A nanobody against the Pseudomonas Rho-binding antiterminator

The target is the Rho-binding antiterminator from Pseudomonas: MNDSYQPIACDLYDYLEIACLHHYHLRIELTDGSELQAEAVTTEINASKEEFFVVRSATGEQRLRMDRLLAITPLDTGASFGRVLLGNARC

The starting nanobody, numbered sequentially along its chain, is: QVQLQESGGGLVQPGGSLRLSCAASGSGWSFAIMGWYRQDPGKGRELVALIASSRNAHYAGSVKGRFTISRDNAKNTVYLEMSSLKPEDTAVYYCNAFGRDDLGHFQNFWGQGTQVTVSS

Computed backbone of the complex, before any changes:
Amino acid sequence: MNDSYQPIACDLYDYLEIACLHHYHLRIELTDGSELQAEAVTTEINASKEEFFVVRSATGEQRLRMDRLLAITPLDTGASFGRVLLGNARC
Amino acid sequence: QVQLQESGGGLVQPGGSLRLSCAASGSGWSFAIMGWYRQDPGKGRELVALIASSRNAHYAGSVKGRFTISRDNAKNTVYLEMSSLKPEDTAVYYCNAFGRDDLGHFQNFWGQGTQVTVSS
């Protein structure tokens, strides 16, 4: 398996940014087939230039590596977008 | 520290037009999303329009088709072209910048507000 970080497409950042701006509660699907529900908090860049989506659930904050995100779906009433595929989208 | 400089508000007749501008500056910040909110006295701020650095734009339903948001990424400046103005558009309009620091962390920044008055 290849664990090298690969930056995601630029228009996918828009959805993550909007989710963070509004603190949306999301259903988050990961590329390994797992899911979680969490509030969007922020993003984070480490020293190796890997980007993370920071989310919060009842158990605390998690840092999700952005290239491991498959899809996000806002659960909030009136959210500005529906389910968005992140892992295979193109800029 | 981030600074937002707004301009372009004023008094206009119904059916008229105005253009708002807002320039953001701050060493070490990039501005992922910029936009405009508005507020009546005693109420919370309501979204008017947002624009991402990709130039994808989002509008409140009440202004869609009448207002156009745009941005100049080289100048970190957001514009709101308002046309077909109605008395219900009267409000203080606030520039917003959703900035990202060099660690990737977001913070909201707000301008001081500019009054738009549409009077019959």

All structures and binding changes described here are computational predictions, not experimental observations.

The first variant, His105→Arg/Phe106→Leu, is predicted to be severely damaging. In the starting design these CDR3 residues meet a target strand: His105 hydrogen-bonds to Glu44, while Phe106 makes a backbone hydrogen bond to Thr42 and rests against Thr42, Thr43 and the helical residues Glu17 and Cys20. The variant has no reliable pose, so neither mutation can be singled out. The starting design remains the incumbent, the best so far.

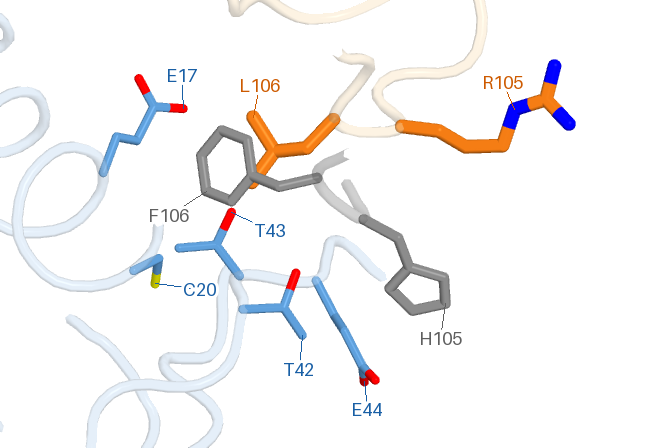
His105→Arg/Phe106→Leu near target Glu17, Cys20 and Thr42 to Glu44, with old side chains gray, new ones orange and target residues blue. Each close-up shows one of several predicted models, with close polar atoms joined by dashes; some don't hold up in repeat predictions, and the text doesn't count them.

Ser53→Lys/His105→Arg also has a strongly negative predicted effect, with no dependable pose. Ser53, in CDR2, has no steady target contact to lose. Both variants so far place arginine at 105, which suggests that it cannot replace histidine's fit against target Glu44, despite its complementary charge.

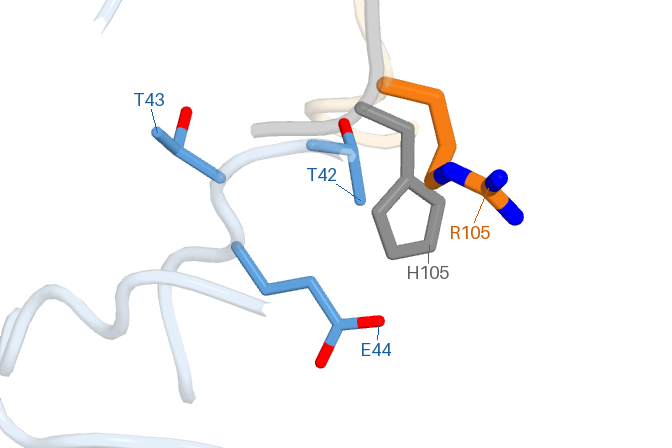
His105→Arg beside target Thr42, Thr43 and Glu44.

Ala52→Thr/Phe106→Leu is predicted to be advantageous. In CDR2, Ala52 only grazes Asp14 of the target helix, whereas threonine packs against it and adds a hydrogen bond, a natural role for a hydroxyl beside a carboxylate. Leu106 keeps phenylalanine's contacts except for target Glu17, against which the binder's Arg100 now packs. The credit cannot be divided, but leucine evidently can serve at 106, deepening suspicion of Arg105. This variant becomes the incumbent.

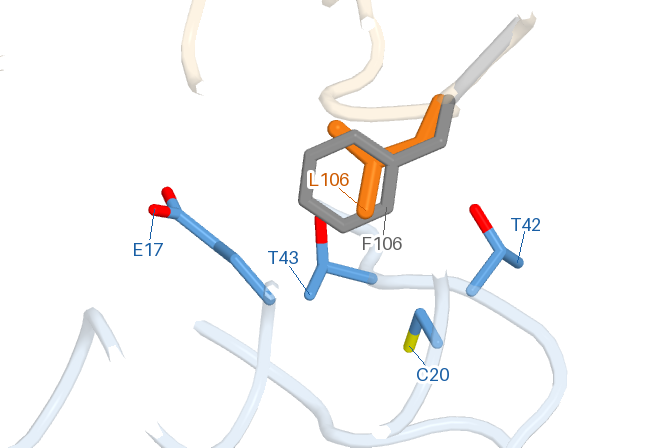
Phe106→Leu among target Glu17, Cys20, Thr42 and Thr43.

For Ala32→Gly/Leu106→Thr, the predicted effect is strongly negative. Removing the methyl group at CDR1 position 32 leaves only glancing contact with target Glu17 and Asp14. Thr106 retains the backbone bond to target Thr42 and adds another hydrogen bond there, but loses leucine's packing on Cys20, Thr42 and Thr43. The binder's His58 also leaves target Ile18. New contacts elsewhere apparently do not repay the lost packing.

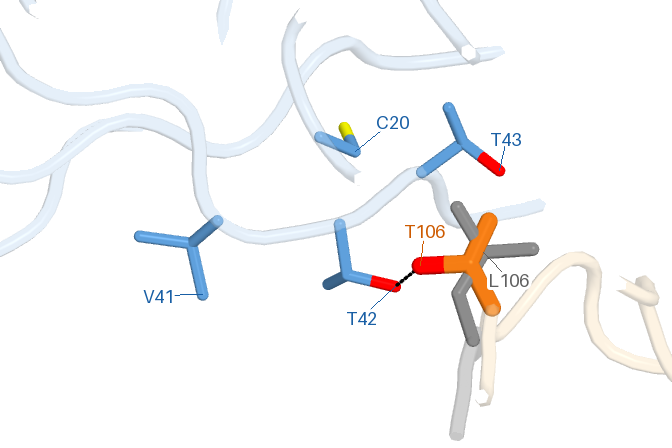
Leu106→Thr with target Cys20, Val41, Thr42 and Thr43.

Phe98→Tyr/Leu106→Ile is predicted to be highly damaging, and its binding mode is unresolved. Both CDR3 residues lie against target Cys20 in the incumbent, with Phe98 also covering Leu21. The mutations look conservative, but an added hydroxyl or a branch closer to the backbone could disturb a snug nonpolar fit.

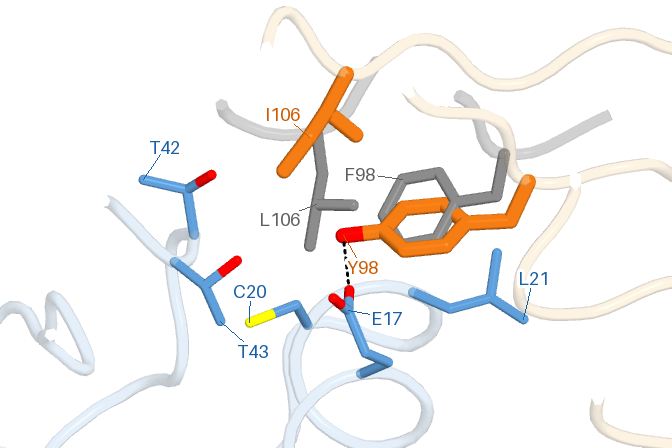
Phe98→Tyr/Leu106→Ile near target Glu17, Cys20, Leu21, Thr42 and Thr43.

A large negative effect is predicted for Ser54→Asp/Phe98→Gly. In the incumbent, Ser54 of CDR2 hydrogen-bonds to target Asp14, which an aspartate would be expected to repel. Glycine meanwhile removes the ring covering target Cys20 and Leu21. Either could explain why no convincing complex emerges.

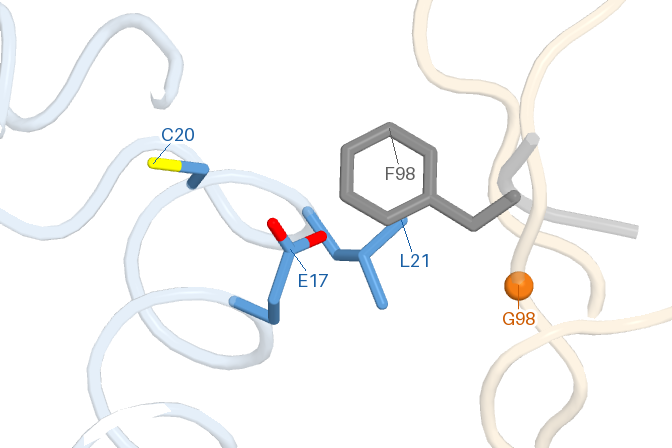
Phe98→Gly beside target Glu17, Cys20 and Leu21.

Ile33→Phe/Arg100→Ile is predicted to be very damaging, leaving the pose uncertain. Ile33 of CDR1 sits against Glu17, Ile18 and Leu21 on the target helix, where a phenyl ring may be too bulky. Arg100 of CDR3 forms a salt bridge with that same Glu17 in the incumbent, which isoleucine cannot do.

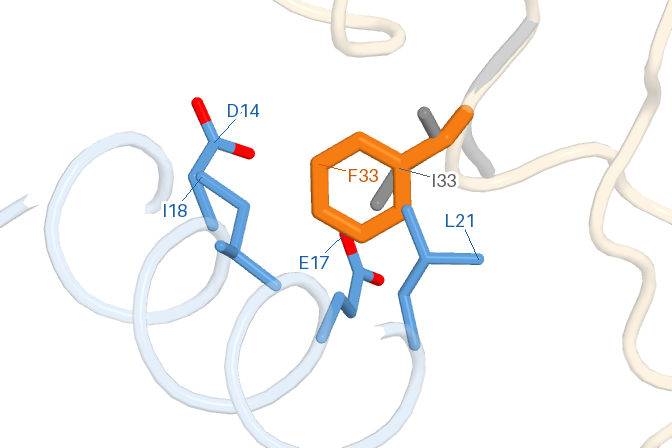
Ile33→Phe, superimposed on the incumbent's pose, with target Asp14, Glu17, Ile18 and Leu21.

With Asn56→Tyr/Gly104→Tyr, the predicted effect is sharply negative. Asn56 of CDR2 is another hydrogen-bond partner of target Asp14, and Gly104 of CDR3 bonds through its backbone to target Thr43. Large rings could crowd either site, and glycine may allow a loop shape that tyrosine resists, but no trustworthy pose is available to check this.

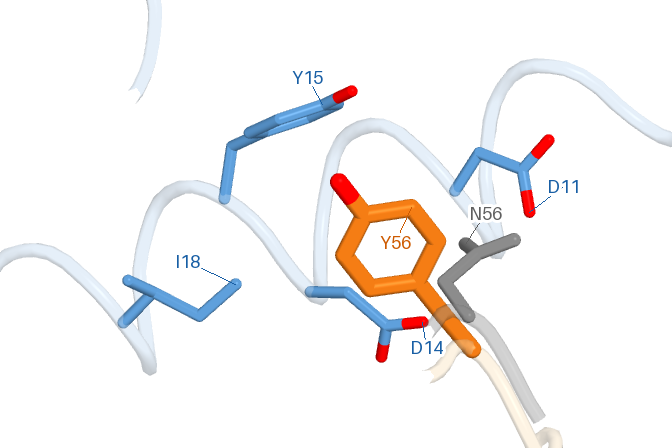
Asn56→Tyr near target Asp11, Asp14, Tyr15 and Ile18.

Phe98→Trp/Leu106→Asn is predicted to be severely damaging. It enlarges one of the two binder side chains touching target Cys20 and makes the other polar. The complex cannot be modelled with confidence, although the result agrees with the Thr106 variant in suggesting that this position needs a nonpolar side chain.

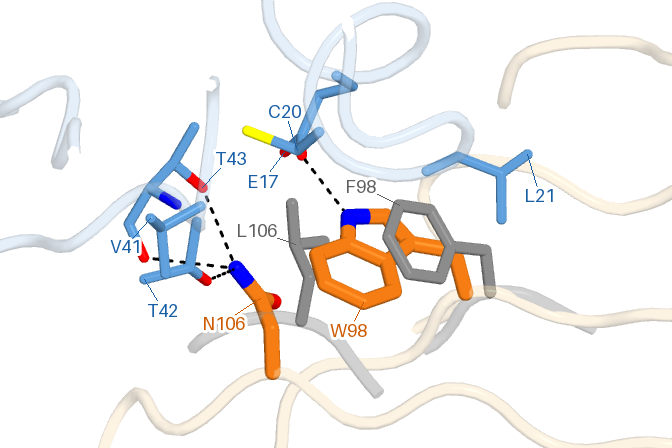
Phe98→Trp/Leu106→Asn among target Glu17, Cys20, Leu21 and Val41 to Thr43.

Ile33→Val/Phe98→Leu has a negative predicted effect, though a less drastic one. Val33 keeps target Leu21 but no longer reaches Glu17 or Ile18, and Leu98 exchanges Cys20 for Glu17 while staying on Leu21. The binder's Arg100 loses its packing on Glu17. Although binder Tyr37 gains a hydrogen bond to target His22 and Leu50 meets Ile18, the smaller pair probably covers the helix less well.

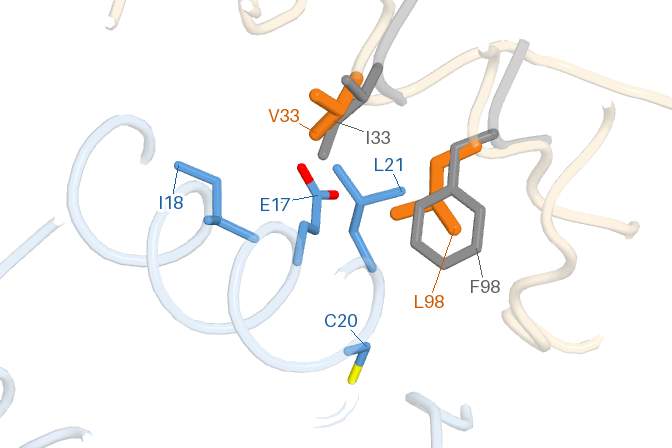
Ile33→Val/Phe98→Leu beside target Glu17, Ile18, Cys20 and Leu21.

Phe98→Pro/Leu103→Arg is predicted to be highly damaging and yields no credible pose. Proline gives up the aromatic contact with target Cys20 and Leu21 and constrains the base of CDR3. Leu103, further along that loop, pairs backbone to backbone with target Ile45, a bond that arginine could in principle retain.

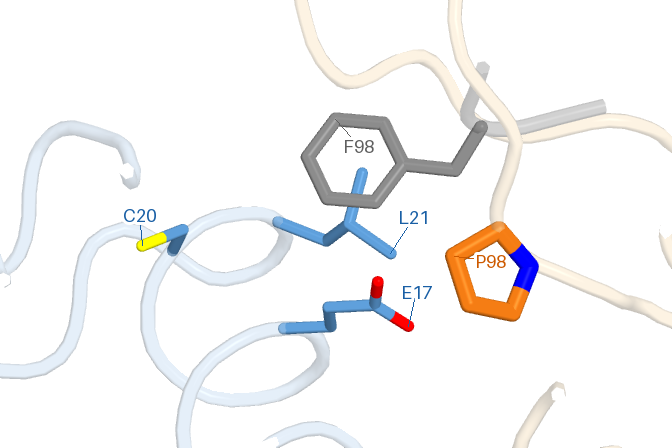
Phe98→Pro with target Glu17, Cys20 and Leu21.

The predicted effect of Thr52→Leu/Leu106→Arg is strongly negative. Leucine lacks the hydroxyl that Thr52 offers target Asp14, and arginine brings a long, charged side chain to the space between target Cys20 and the strand. Both are plausible liabilities, but the pose is too uncertain to distinguish them.

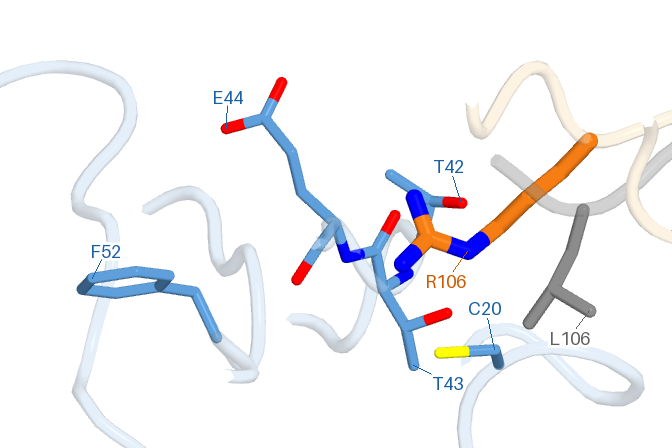
Leu106→Arg, overlaid on the incumbent's pose, near target Cys20, Thr42 to Glu44 and Phe52.

For His58→Glu/Leu103→Arg, the predicted effect is positive. His58 of CDR2 rests on target Ile18, whereas glutamate hydrogen-bonds to His22 in the helix and Ser80 in a loop, both possible donors to a carboxylate. The binder's Thr52 now packs on Ile18. Arg103 preserves the backbone bond to target Ile45, so proline is the likelier culprit in the earlier Arg103 variant. The new contacts point to Glu58 as the source of the gain, without isolating it. Both mutations pass into the new incumbent.

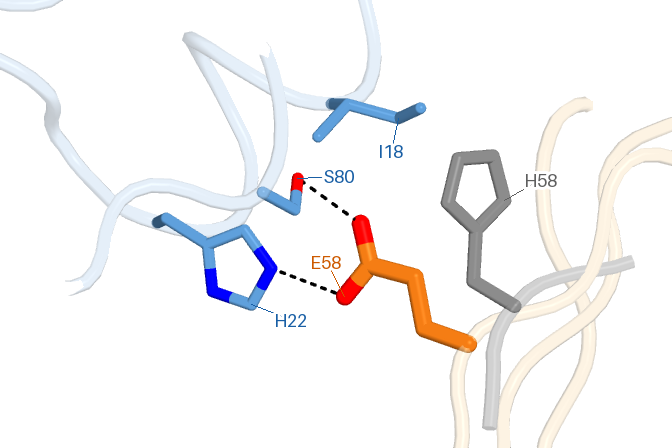
His58→Glu with target Ile18, His22 and Ser80.

Arg100→Asn/Asn108→His is predicted to be very damaging. Arg100 supplies packing and a salt bridge to target Glu17 and a hydrogen bond to Thr43, while the shorter, neutral asparagine merely brushes Thr43. Binder Leu106 also loses its packing on target Thr42. CDR3 position 108 hardly reaches target Leu21 with either side chain, so the loss of arginine is the more evident cause.

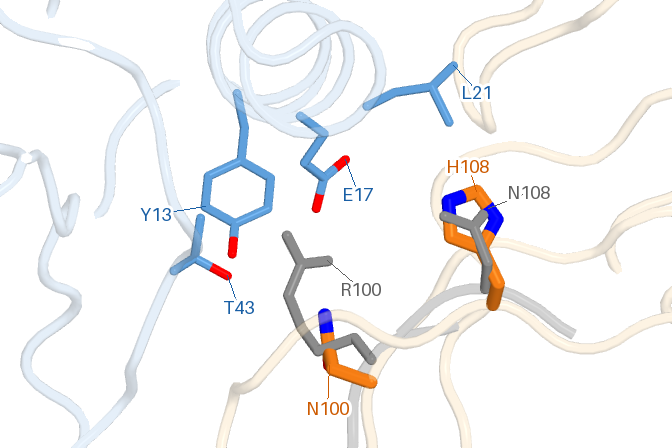
Arg100→Asn/Asn108→His near target Tyr13, Glu17, Leu21 and Thr43.

Leu50→Pro/Arg100→Gly carries a large negative predicted effect, with no well-defined complex. Leu50 of CDR2 has only marginal contact with target Leu21 and His22, but proline could distort the nanobody's own backbone. Glycine at 100 forfeits the side chain linking target Glu17 and Thr43.

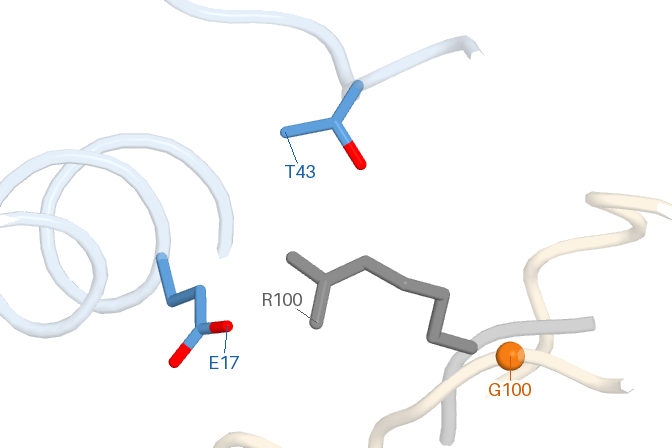
Arg100→Gly, placed on the incumbent's pose, with target Glu17 and Thr43.

Phe98→Met/Arg100→Asn is predicted to be severely damaging. Like leucine before it, Met98 touches target Glu17 and Leu21 but misses Cys20. Asn100 this time holds the hydrogen bond to target Thr43, yet still lacks the salt bridge, and binder Glu58 loses its bond to target His22. Keeping the Thr43 bond is apparently not enough.

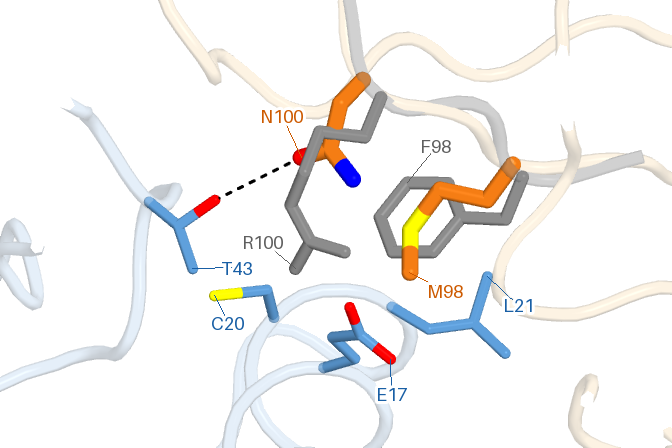
Phe98→Met/Arg100→Asn among target Glu17, Cys20, Leu21 and Thr43.

The best design overall carries Ala52→Thr/His58→Glu/Leu103→Arg/Phe106→Leu. It has a confidently modelled interface and a large predicted advantage over the start.

Its sequence is: QVQLQESGGGLVQPGGSLRLSCAASGSGWSFAIMGWYRQDPGKGRELVALITSSRNAEYAGSVKGRFTISRDNAKNTVYLEMSSLKPEDTAVYYCNAFGRDDRGHLQNFWGQGTQVTVSS

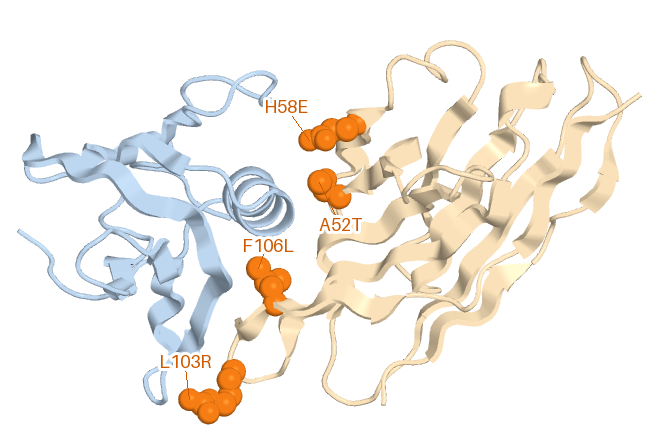
The whole final complex, with the target pale blue, the binder pale orange and side chains that differ from the start as orange spheres.

The predictions favor a binder that covers the target helix and runs CDR3 along the neighbouring strand, though paired mutations make each individual preference an inference. The nonpolar patch of target Ile18, Cys20 and Leu21 suits Ile33, Phe98 and Leu106 on the binder, with Ala32 against target Glu17. Around it, target Asp14 takes small hydrogen-bond donors at binder positions 52, 54 and 56, Glu17 takes the positive charge of Arg100, and His22 and Ser80 take the carboxylate of Glu58. Along the strand, binder residues 103, Gly104 and 106 make backbone bonds to target Ile45, Thr43 and Thr42, while His105 meets Glu44. Position 103 accepts leucine or arginine.

The predictions disfavor replacing Phe98 or Arg100, resizing Ile33, and putting arginine at 105 or a polar or β-branched residue at 106. They also argue against negative charge or bulky side chains facing target Asp14. What they favor is preserving the close-packed centre while adding well-matched hydrogen bonds at its edge.